Interviewer: The target is a DUF771 domain-containing protein from Bacillales: MQHLNVNLTIPIPEDSVLISKVELKELKKQELAGVYWNMKDLEQRIRRKSEWIKENILYPTQFRKVLDSENGGFVFYPKSKGQSWSFQASRMADFLDMHFNKIF

The starting binder is a nanobody of 117 residues: EVQLVESGGGLVQPGGSLTLSCAASGFASNDRPEAWYRQAPGKKRELVAFILTDGFTHYMDSVKGRFTISRDNAKNSVYLQMNSLRAEDTAVYYCAALDKATMELSWGQGTLVTVSS

The two are predicted to dock like this:
Amino acid sequence: MQHLNVNLTIPIPEDSVLISKVELKELKKQELAGVYWNMKDLEQRIRRKSEWIKENILYPTQFRKVLDSENGGFVFYPKSKGQSWSFQASRMADFLDMHFNKIF
Amino acid sequence: EVQLVESGGGLVQPGGSLTLSCAASGFASNDRPEAWYRQAPGKKRELVAFILTDGFTHYMDSVKGRFTISRDNAKNSVYLQMNSLRAEDTAVYYCAALDKATMELSWGQGTLVTVSS
């Protein structure tokens, strides 16, 4: 069987880079590193209003045991007027993916 | 194409220890949320512990302090170290991992743990 071996130079556009799949995964993982969401961010991510999120995700005891920072979790639950919800984005994203696949 | 294989189950006396292993293959990423579940006879399957992509762990109350979930990315494996075992820990234990290509959990076949004198 005959084979033709060729030597090609393929240009990469100036506004683009070539990276490995490993490098791409690492960049995507760091996208949420150190990022905190407020409730508006979470609403946009889930496409549900805050009341639904509270009733179905944040206040059920089974999830609050995991999520509440007072229990070692990654969500700050407001306790008084003037306090705001805060979510550690990377961990919350993982939790939401696991929850919507009926992990709990 | 994704596959999870549990091993390490068996018969152990109360107060004993056992290490479960879950070897993963076919996943697009080694960095994924993973969990151990268990199902005792006549009961619904329940979450035992999970580990998130960044290593955050959570344990159900009844196993906290006795069980430890860990991950070895080099071996693409997740472990459950079970100490101070009790009769109520008797169950089939299942490894689960989030397949981000489908956004669904993939499950292993399960490994039986029996805690009895």

Where do they meet?

Designer: On a mostly helical surface. The binder's CDR2 covers target V66, F74 and M98, along with the charged R91 and D94. CDR1 reaches target K25 and K29, and CDR3 rests against target D97. Numbering runs sequentially along each chain, not by an antibody scheme. The structures, and every verdict on binding, are computed rather than measured.

Interviewer: The first candidate carries S29→W, F50→L and E104→N. Binder S29 touches target K25, F50 lies against target V66 and M98, and E104 grazes target N101. What consequence does this have for binding?

Designer: Predicted binding becomes stronger, making this the current lead. W29 still meets target K25, L50 keeps only M98, and N104 has no lasting contact. Binder H58 also gains target K65. These contacts don't clearly explain the improvement.

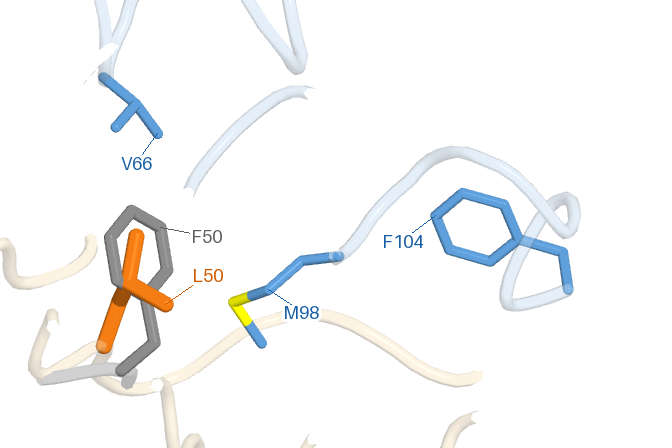
Binder F50→L, with the old side chain gray, the new one orange, and target V66, M98 and F104 blue. The close-ups each come from a single predicted structure, whose polar contacts are dashed; a bond that most other predictions lack is treated as absent in the text.

Interviewer: Binder T53 hydrogen-bonds to target D94 through both backbone and side chain, and binder M103 leans on target D97. Does T53→N with M103→K help or harm?

Designer: It harms predicted binding greatly. K103 forms a salt bridge with target D97, but N53 keeps only the backbone bond. The threonine hydroxyl may be worth more than the new charge pair, though either mutation could be responsible.

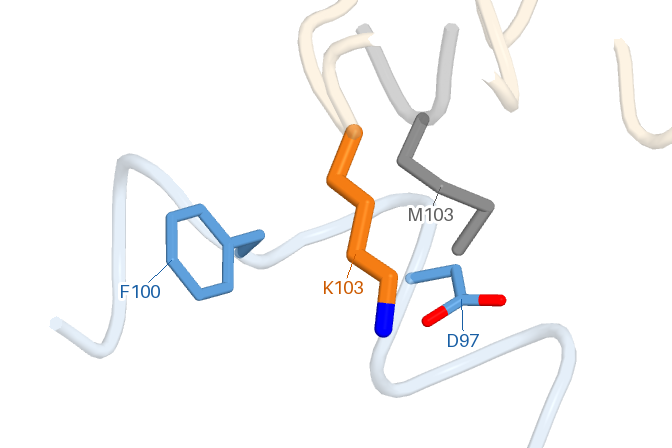
Binder M103→K beside target D97 and F100.

Interviewer: In CDR1, W29 rests on target K25, N30 brushes it, and D31 forms salt bridges with target K25 and K29. True or false: W29→S, N30→D and D31→L together would boost affinity.

Designer: False; predicted affinity falls sharply. S29 and L31 make no stable contact, and D30 only skims target K25. Binder P33 loses its packing, binder K100 loses its salt bridge to target D94, and binder E34 sits near that same acid. The whole loop probably seats less well.

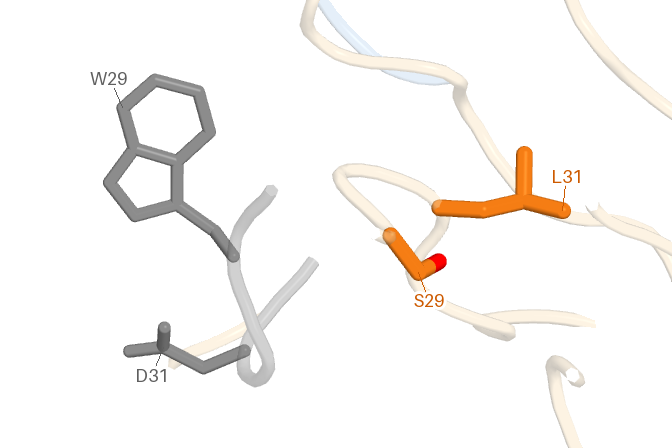
Binder W29→S and D31→L, with the old binder overlaid on the new pose.

Interviewer: Predict the consequence of E34→G with T53→V. Binder E34 hardly reaches target M98, while T53 has its hydrogen bonds to target D94.

Designer: Weaker engagement is expected. V53 sits against target D94 and retains the backbone bond, while G34 stays marginal. Binder W29 loses target K25, and binder M103 trades target D97 for F100. Valine has threonine's shape without its hydroxyl, which again suggests that group matters, although glycine could also loosen CDR1.

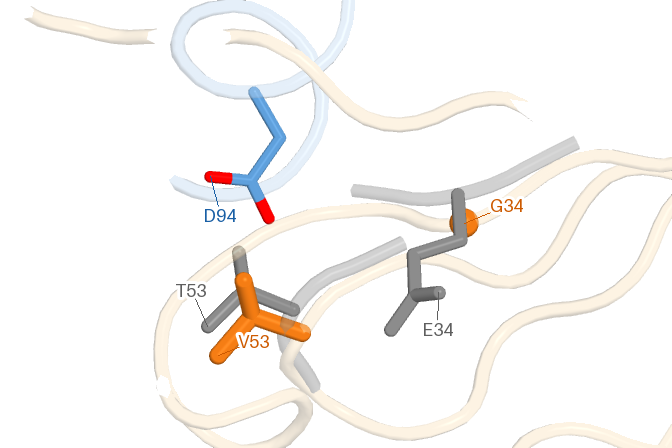
Binder T53→V and E34→G with target D94.

Interviewer: A101, in the binder's CDR3, has no steady partner. What does A101→L do to binding?

Designer: Essentially nothing in the prediction, so the current lead stays. Leucine finds no partner either, and its extra surface presumably goes unused.

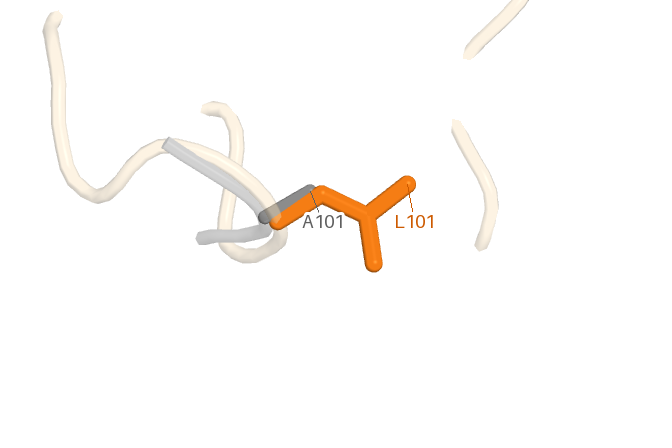
Binder A101→L, with no target residue near enough to show.

Interviewer: Binder L52 nestles against target F74, R91 and D94. Tell me plainly whether L52→G helps or harms.

Designer: It harms modelled binding severely. Glycine scarcely reaches target D94, the pose shifts, and binder F56 leaves target G72 and G73. New contacts elsewhere, such as binder L47 with target H99, don't compensate. The leucine likely fills a space that keeps CDR2 seated.

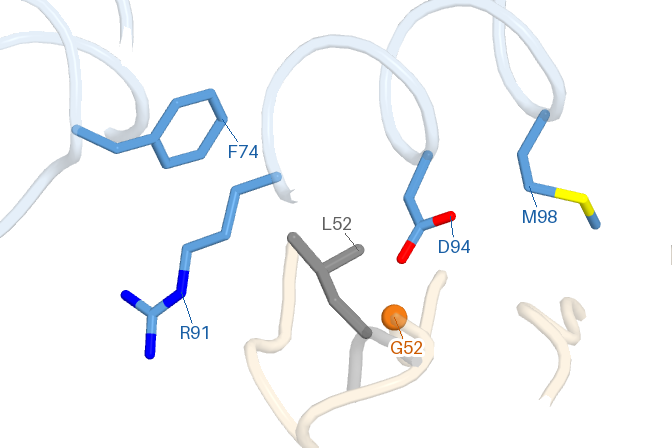
Binder L52→G among target F74, R91, D94 and M98.

Interviewer: Binder D31 pairs with target K25 and K29, and binder F56 covers target G72, G73, F74 and R91. True or false: D31→R with F56→L would raise affinity.

Designer: False; computed affinity drops steeply, and no reliable pose emerges from which to read contacts. Arginine near lysines may be repelled, and leucine lacks the flat ring that suits a glycine-containing loop. The two effects can't be separated here.

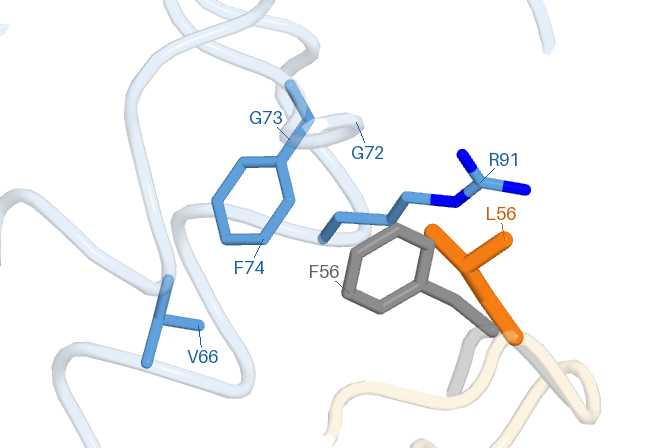
Binder F56→L, overlaid on the earlier pose, with target V66, G72, G73, F74 and R91.

Interviewer: What do you predict for N30→P, D54→N and L98→I? Binder N30 grazes target K25, D54 has a salt bridge to target R91, and binder L98 touches target D97.

Designer: Much weaker engagement is predicted, and the binder's placement is uncertain. Asparagine removes the charge facing target R91, a plausible cause, but proline's rigid backbone or isoleucine's branching could contribute.

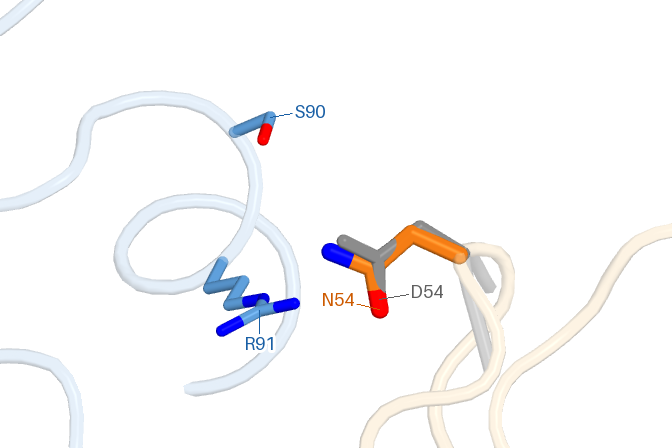
Binder D54→N, overlaid on the earlier pose, near target S90 and R91.

Interviewer: Binder P33 contacts target D94 and M98, and binder L50 contacts only M98. What follows from P33→V with L50→F?

Designer: Binding becomes stronger in the model, and this candidate becomes the current lead. V33 keeps proline's partners, while F50 spans target V66, M98 and F104. The framework joins in: Y37 hydrogen-bonds to the backbone of target I103, and L47 meets target F104. Binder L52 and H58 give up target F74 and K65, respectively. The ring may fill this hydrophobic patch better, but an earlier candidate improved while losing it, so valine may matter too.

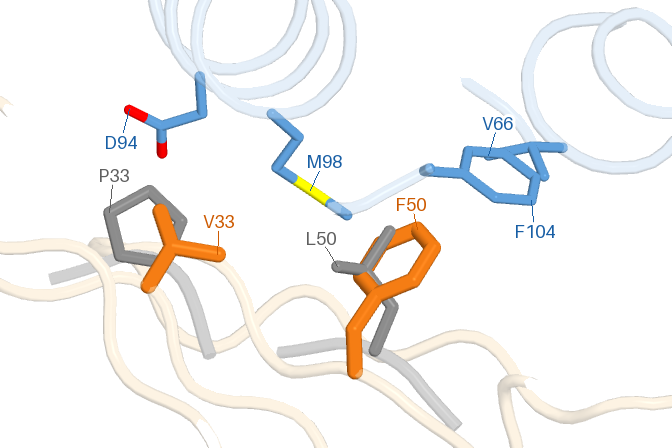
Binder L50→F and P33→V with target V66, D94, M98 and F104.

Interviewer: Now binder D31 pairs with target K25, F56 covers target G73, F74 and R91, and L98 touches target D97, N101 and I103. Do D31→E, F56→T and L98→F help or harm?

Designer: They harm predicted binding badly, leaving no trustworthy pose. Threonine may be too small to replace the ring at 56, and phenylalanine may crowd position 98, but both are inferences.

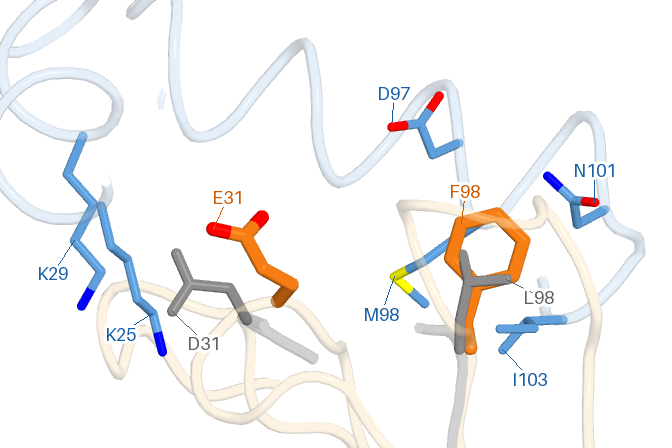
Binder L98→F and D31→E, overlaid on the earlier pose, with target K25, K29, D97, N101 and I103.

Interviewer: True or false: D31→E, L52→Y and D54→Y would boost affinity. Binder D31 has its bridge to target K25, L52 lies against target R91 and D94, and D54 pairs with that R91.

Designer: False; expected affinity goes far down, and the model cannot place the binder with confidence. Two tyrosines may overfill this part of CDR2, and one displaces the acid that complements the target's arginine.

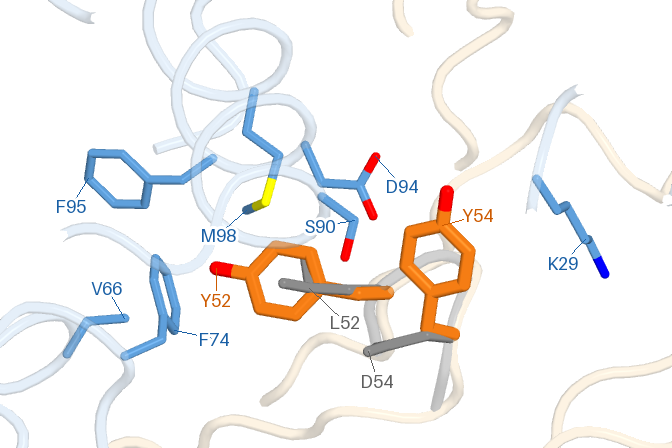
Binder L52→Y and D54→Y, overlaid on the earlier pose, with target residues including F74, S90, D94 and M98.

Interviewer: Binder A101 still lacks a partner in the current lead. Predict the consequence of A101→L in this setting.

Designer: Probably no change in computed engagement, so alanine stays. This time leucine reaches target K21 and K25, and binder K100 gains a backbone hydrogen bond to K25. Contacts with flexible lysines at the rim may simply be worth little at this position.

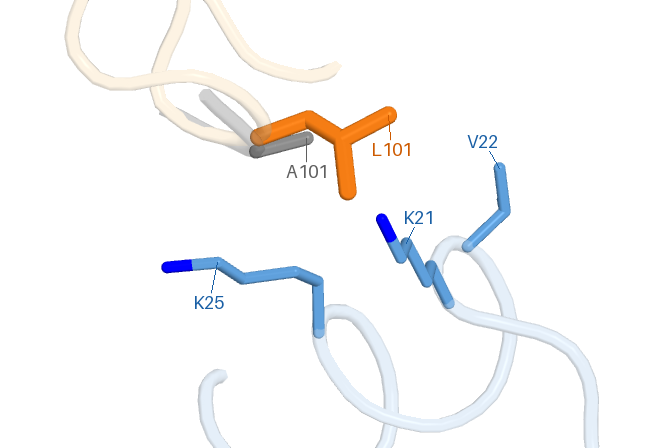
Binder A101→L with target K21, V22 and K25, the old binder overlaid on the new pose.

Interviewer: What consequence does D54→Y have alone? The binder's aspartate both leans on target R91 and pairs with its charge.

Designer: Predicted binding becomes far weaker, with no dependable pose. This isolates position 54: tyrosine there is enough to do the damage. Losing the salt bridge is the likely reason, consistent with the candidate carrying asparagine, although bulk may add to it.

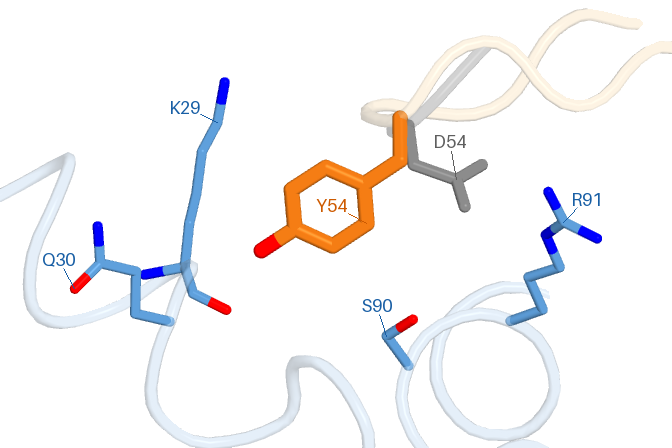
Binder D54→Y, overlaid on the earlier pose, with target K29, Q30, S90 and R91.

Interviewer: Binder F50 spans target V66, M98 and F104, F56 covers target G73, F74 and R91, and H58 touches target V66. Plainly, do F50→I, F56→I and H58→L help or harm?

Designer: They harm, by the prediction. The pose moves: I50 keeps only target M98, I56 keeps only target R91, and L58 meets target V66 and F74. Binder Y37 and L47 lose target I103 and F104. Branched aliphatic side chains apparently cover this surface less well than rings, so hydrophobicity alone seems insufficient.

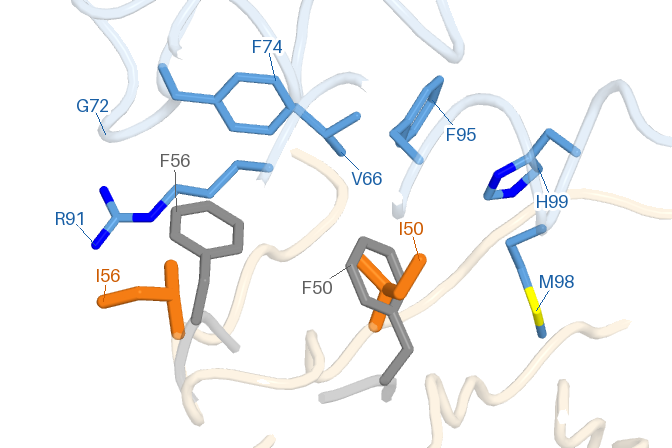
Binder F56→I and F50→I with target residues including V66, F74, R91 and M98.

Interviewer: Binder N30 has no stable contact, F50 sits on target V66, M98 and F104, and binder M103 rests on target D97. True or false: N30→W, F50→L and M103→L would increase affinity.

Designer: False; modelled affinity falls a long way. The pose is too uncertain for contacts to explain why. An earlier lead tolerated L50, so suspicion falls on the other mutations, or on leucine suiting this background less well.

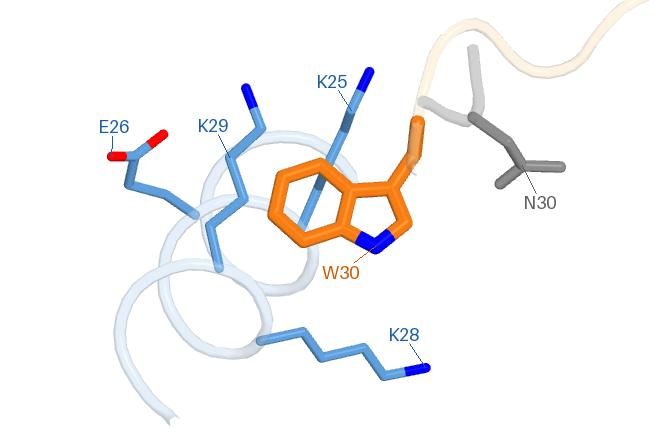
Binder N30→W, overlaid on the earlier pose, near target K25, E26, K28 and K29.

Interviewer: Binder D31 has its salt bridge to target K25. Predict the consequence of D31→W for engagement.

Designer: Stronger engagement is predicted, and this becomes the current lead. Tryptophan gives up the bridge and lies against target K28 and K29. Lysine has a long hydrocarbon stem beneath its charge, and a broad ring covering those stems probably gains more than an exposed charge pair does. Leucine, in its own candidate, made no such contact.

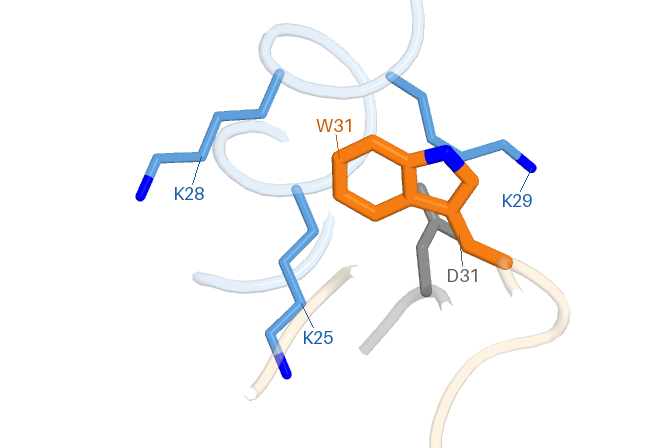
Binder D31→W beside target K25, K28 and K29.

Interviewer: Binder N104 makes no lasting contact. Does N104→E help or harm?

Designer: Neither, really, as computed, so asparagine stays. Glutamate also finds no partner, which suggests the position contributes little.

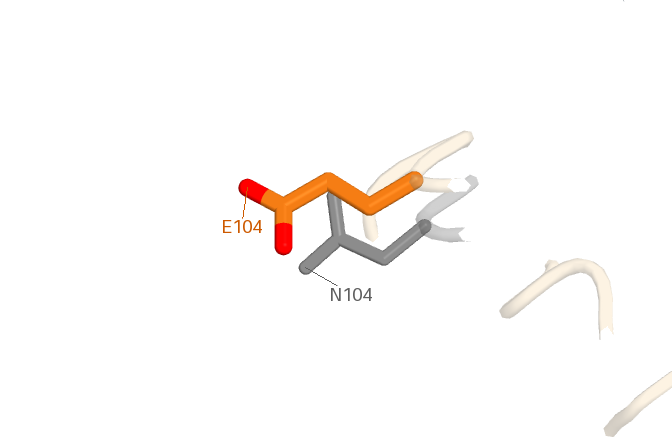
Binder N104→E, with no target residue near enough to show.

Interviewer: Binder W29 lies against target V22 and K25. True or false: W29→S would boost affinity.

Designer: False; predicted affinity stays about level, and the current lead is kept. Serine only brushes target K25, so the tryptophan's packing seems dispensable, at least with binder W31 nearby.

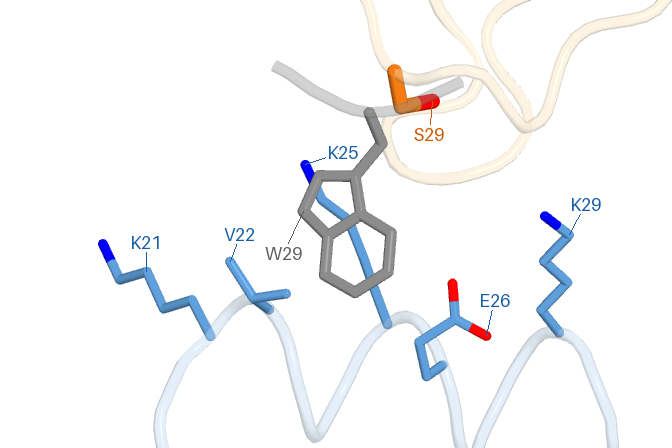
Binder W29→S with target K21, V22, K25, E26 and K29.

Interviewer: Which candidate is best overall?

Designer: The one that adds D31→W, predicted to bind far better than the start. It carries S29→W, D31→W, P33→V and E104→N, with position 50 back to phenylalanine.

Its sequence is: EVQLVESGGGLVQPGGSLTLSCAASGFAWNWRVEAWYRQAPGKKRELVAFILTDGFTHYMDSVKGRFTISRDNAKNSVYLQMNSLRAEDTAVYYCAALDKATMNLSWGQGTLVTVSS

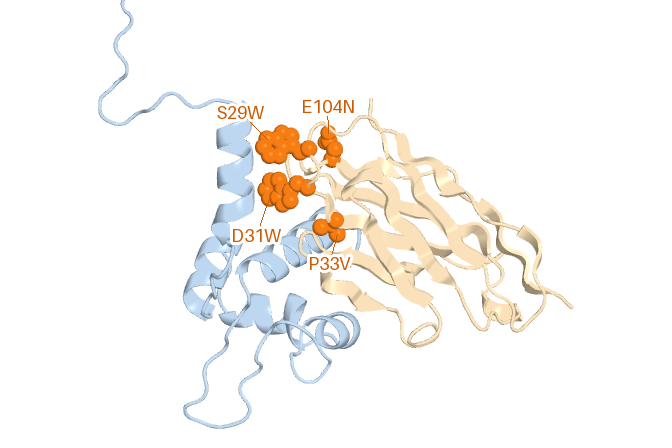
The whole final complex, with the target pale blue, the binder pale orange, and side chains that differ from the start as orange spheres.

Interviewer: What does this target want from a binder?

Designer: The predictions favor a closely fitted CDR2. The clearest evidence, from single mutations, supports leucine at 52 against target R91 and D94, and aspartate at 54 pairing with R91. Combined mutations suggest keeping the T53 hydroxyl for target D94, an aromatic ring at 50 for target V66, M98 and F104, and another at 56 for the target loop around G73 and F74.

In CDR1, they favor tryptophan at 31 across target K28 and K29, while valine at 33 is supported only together with F50. Binder Y37 and L47 extend the interface to target I103 and F104, and binder L98, K100 and M103 gather around target D97, though none is tested alone. Binder positions 29, 101 and 104 tolerate the single mutations tried.

The predictions argue against emptying position 52, losing the acid at 54 or the hydroxyl at 53, and trading the CDR2 rings together for aliphatic side chains.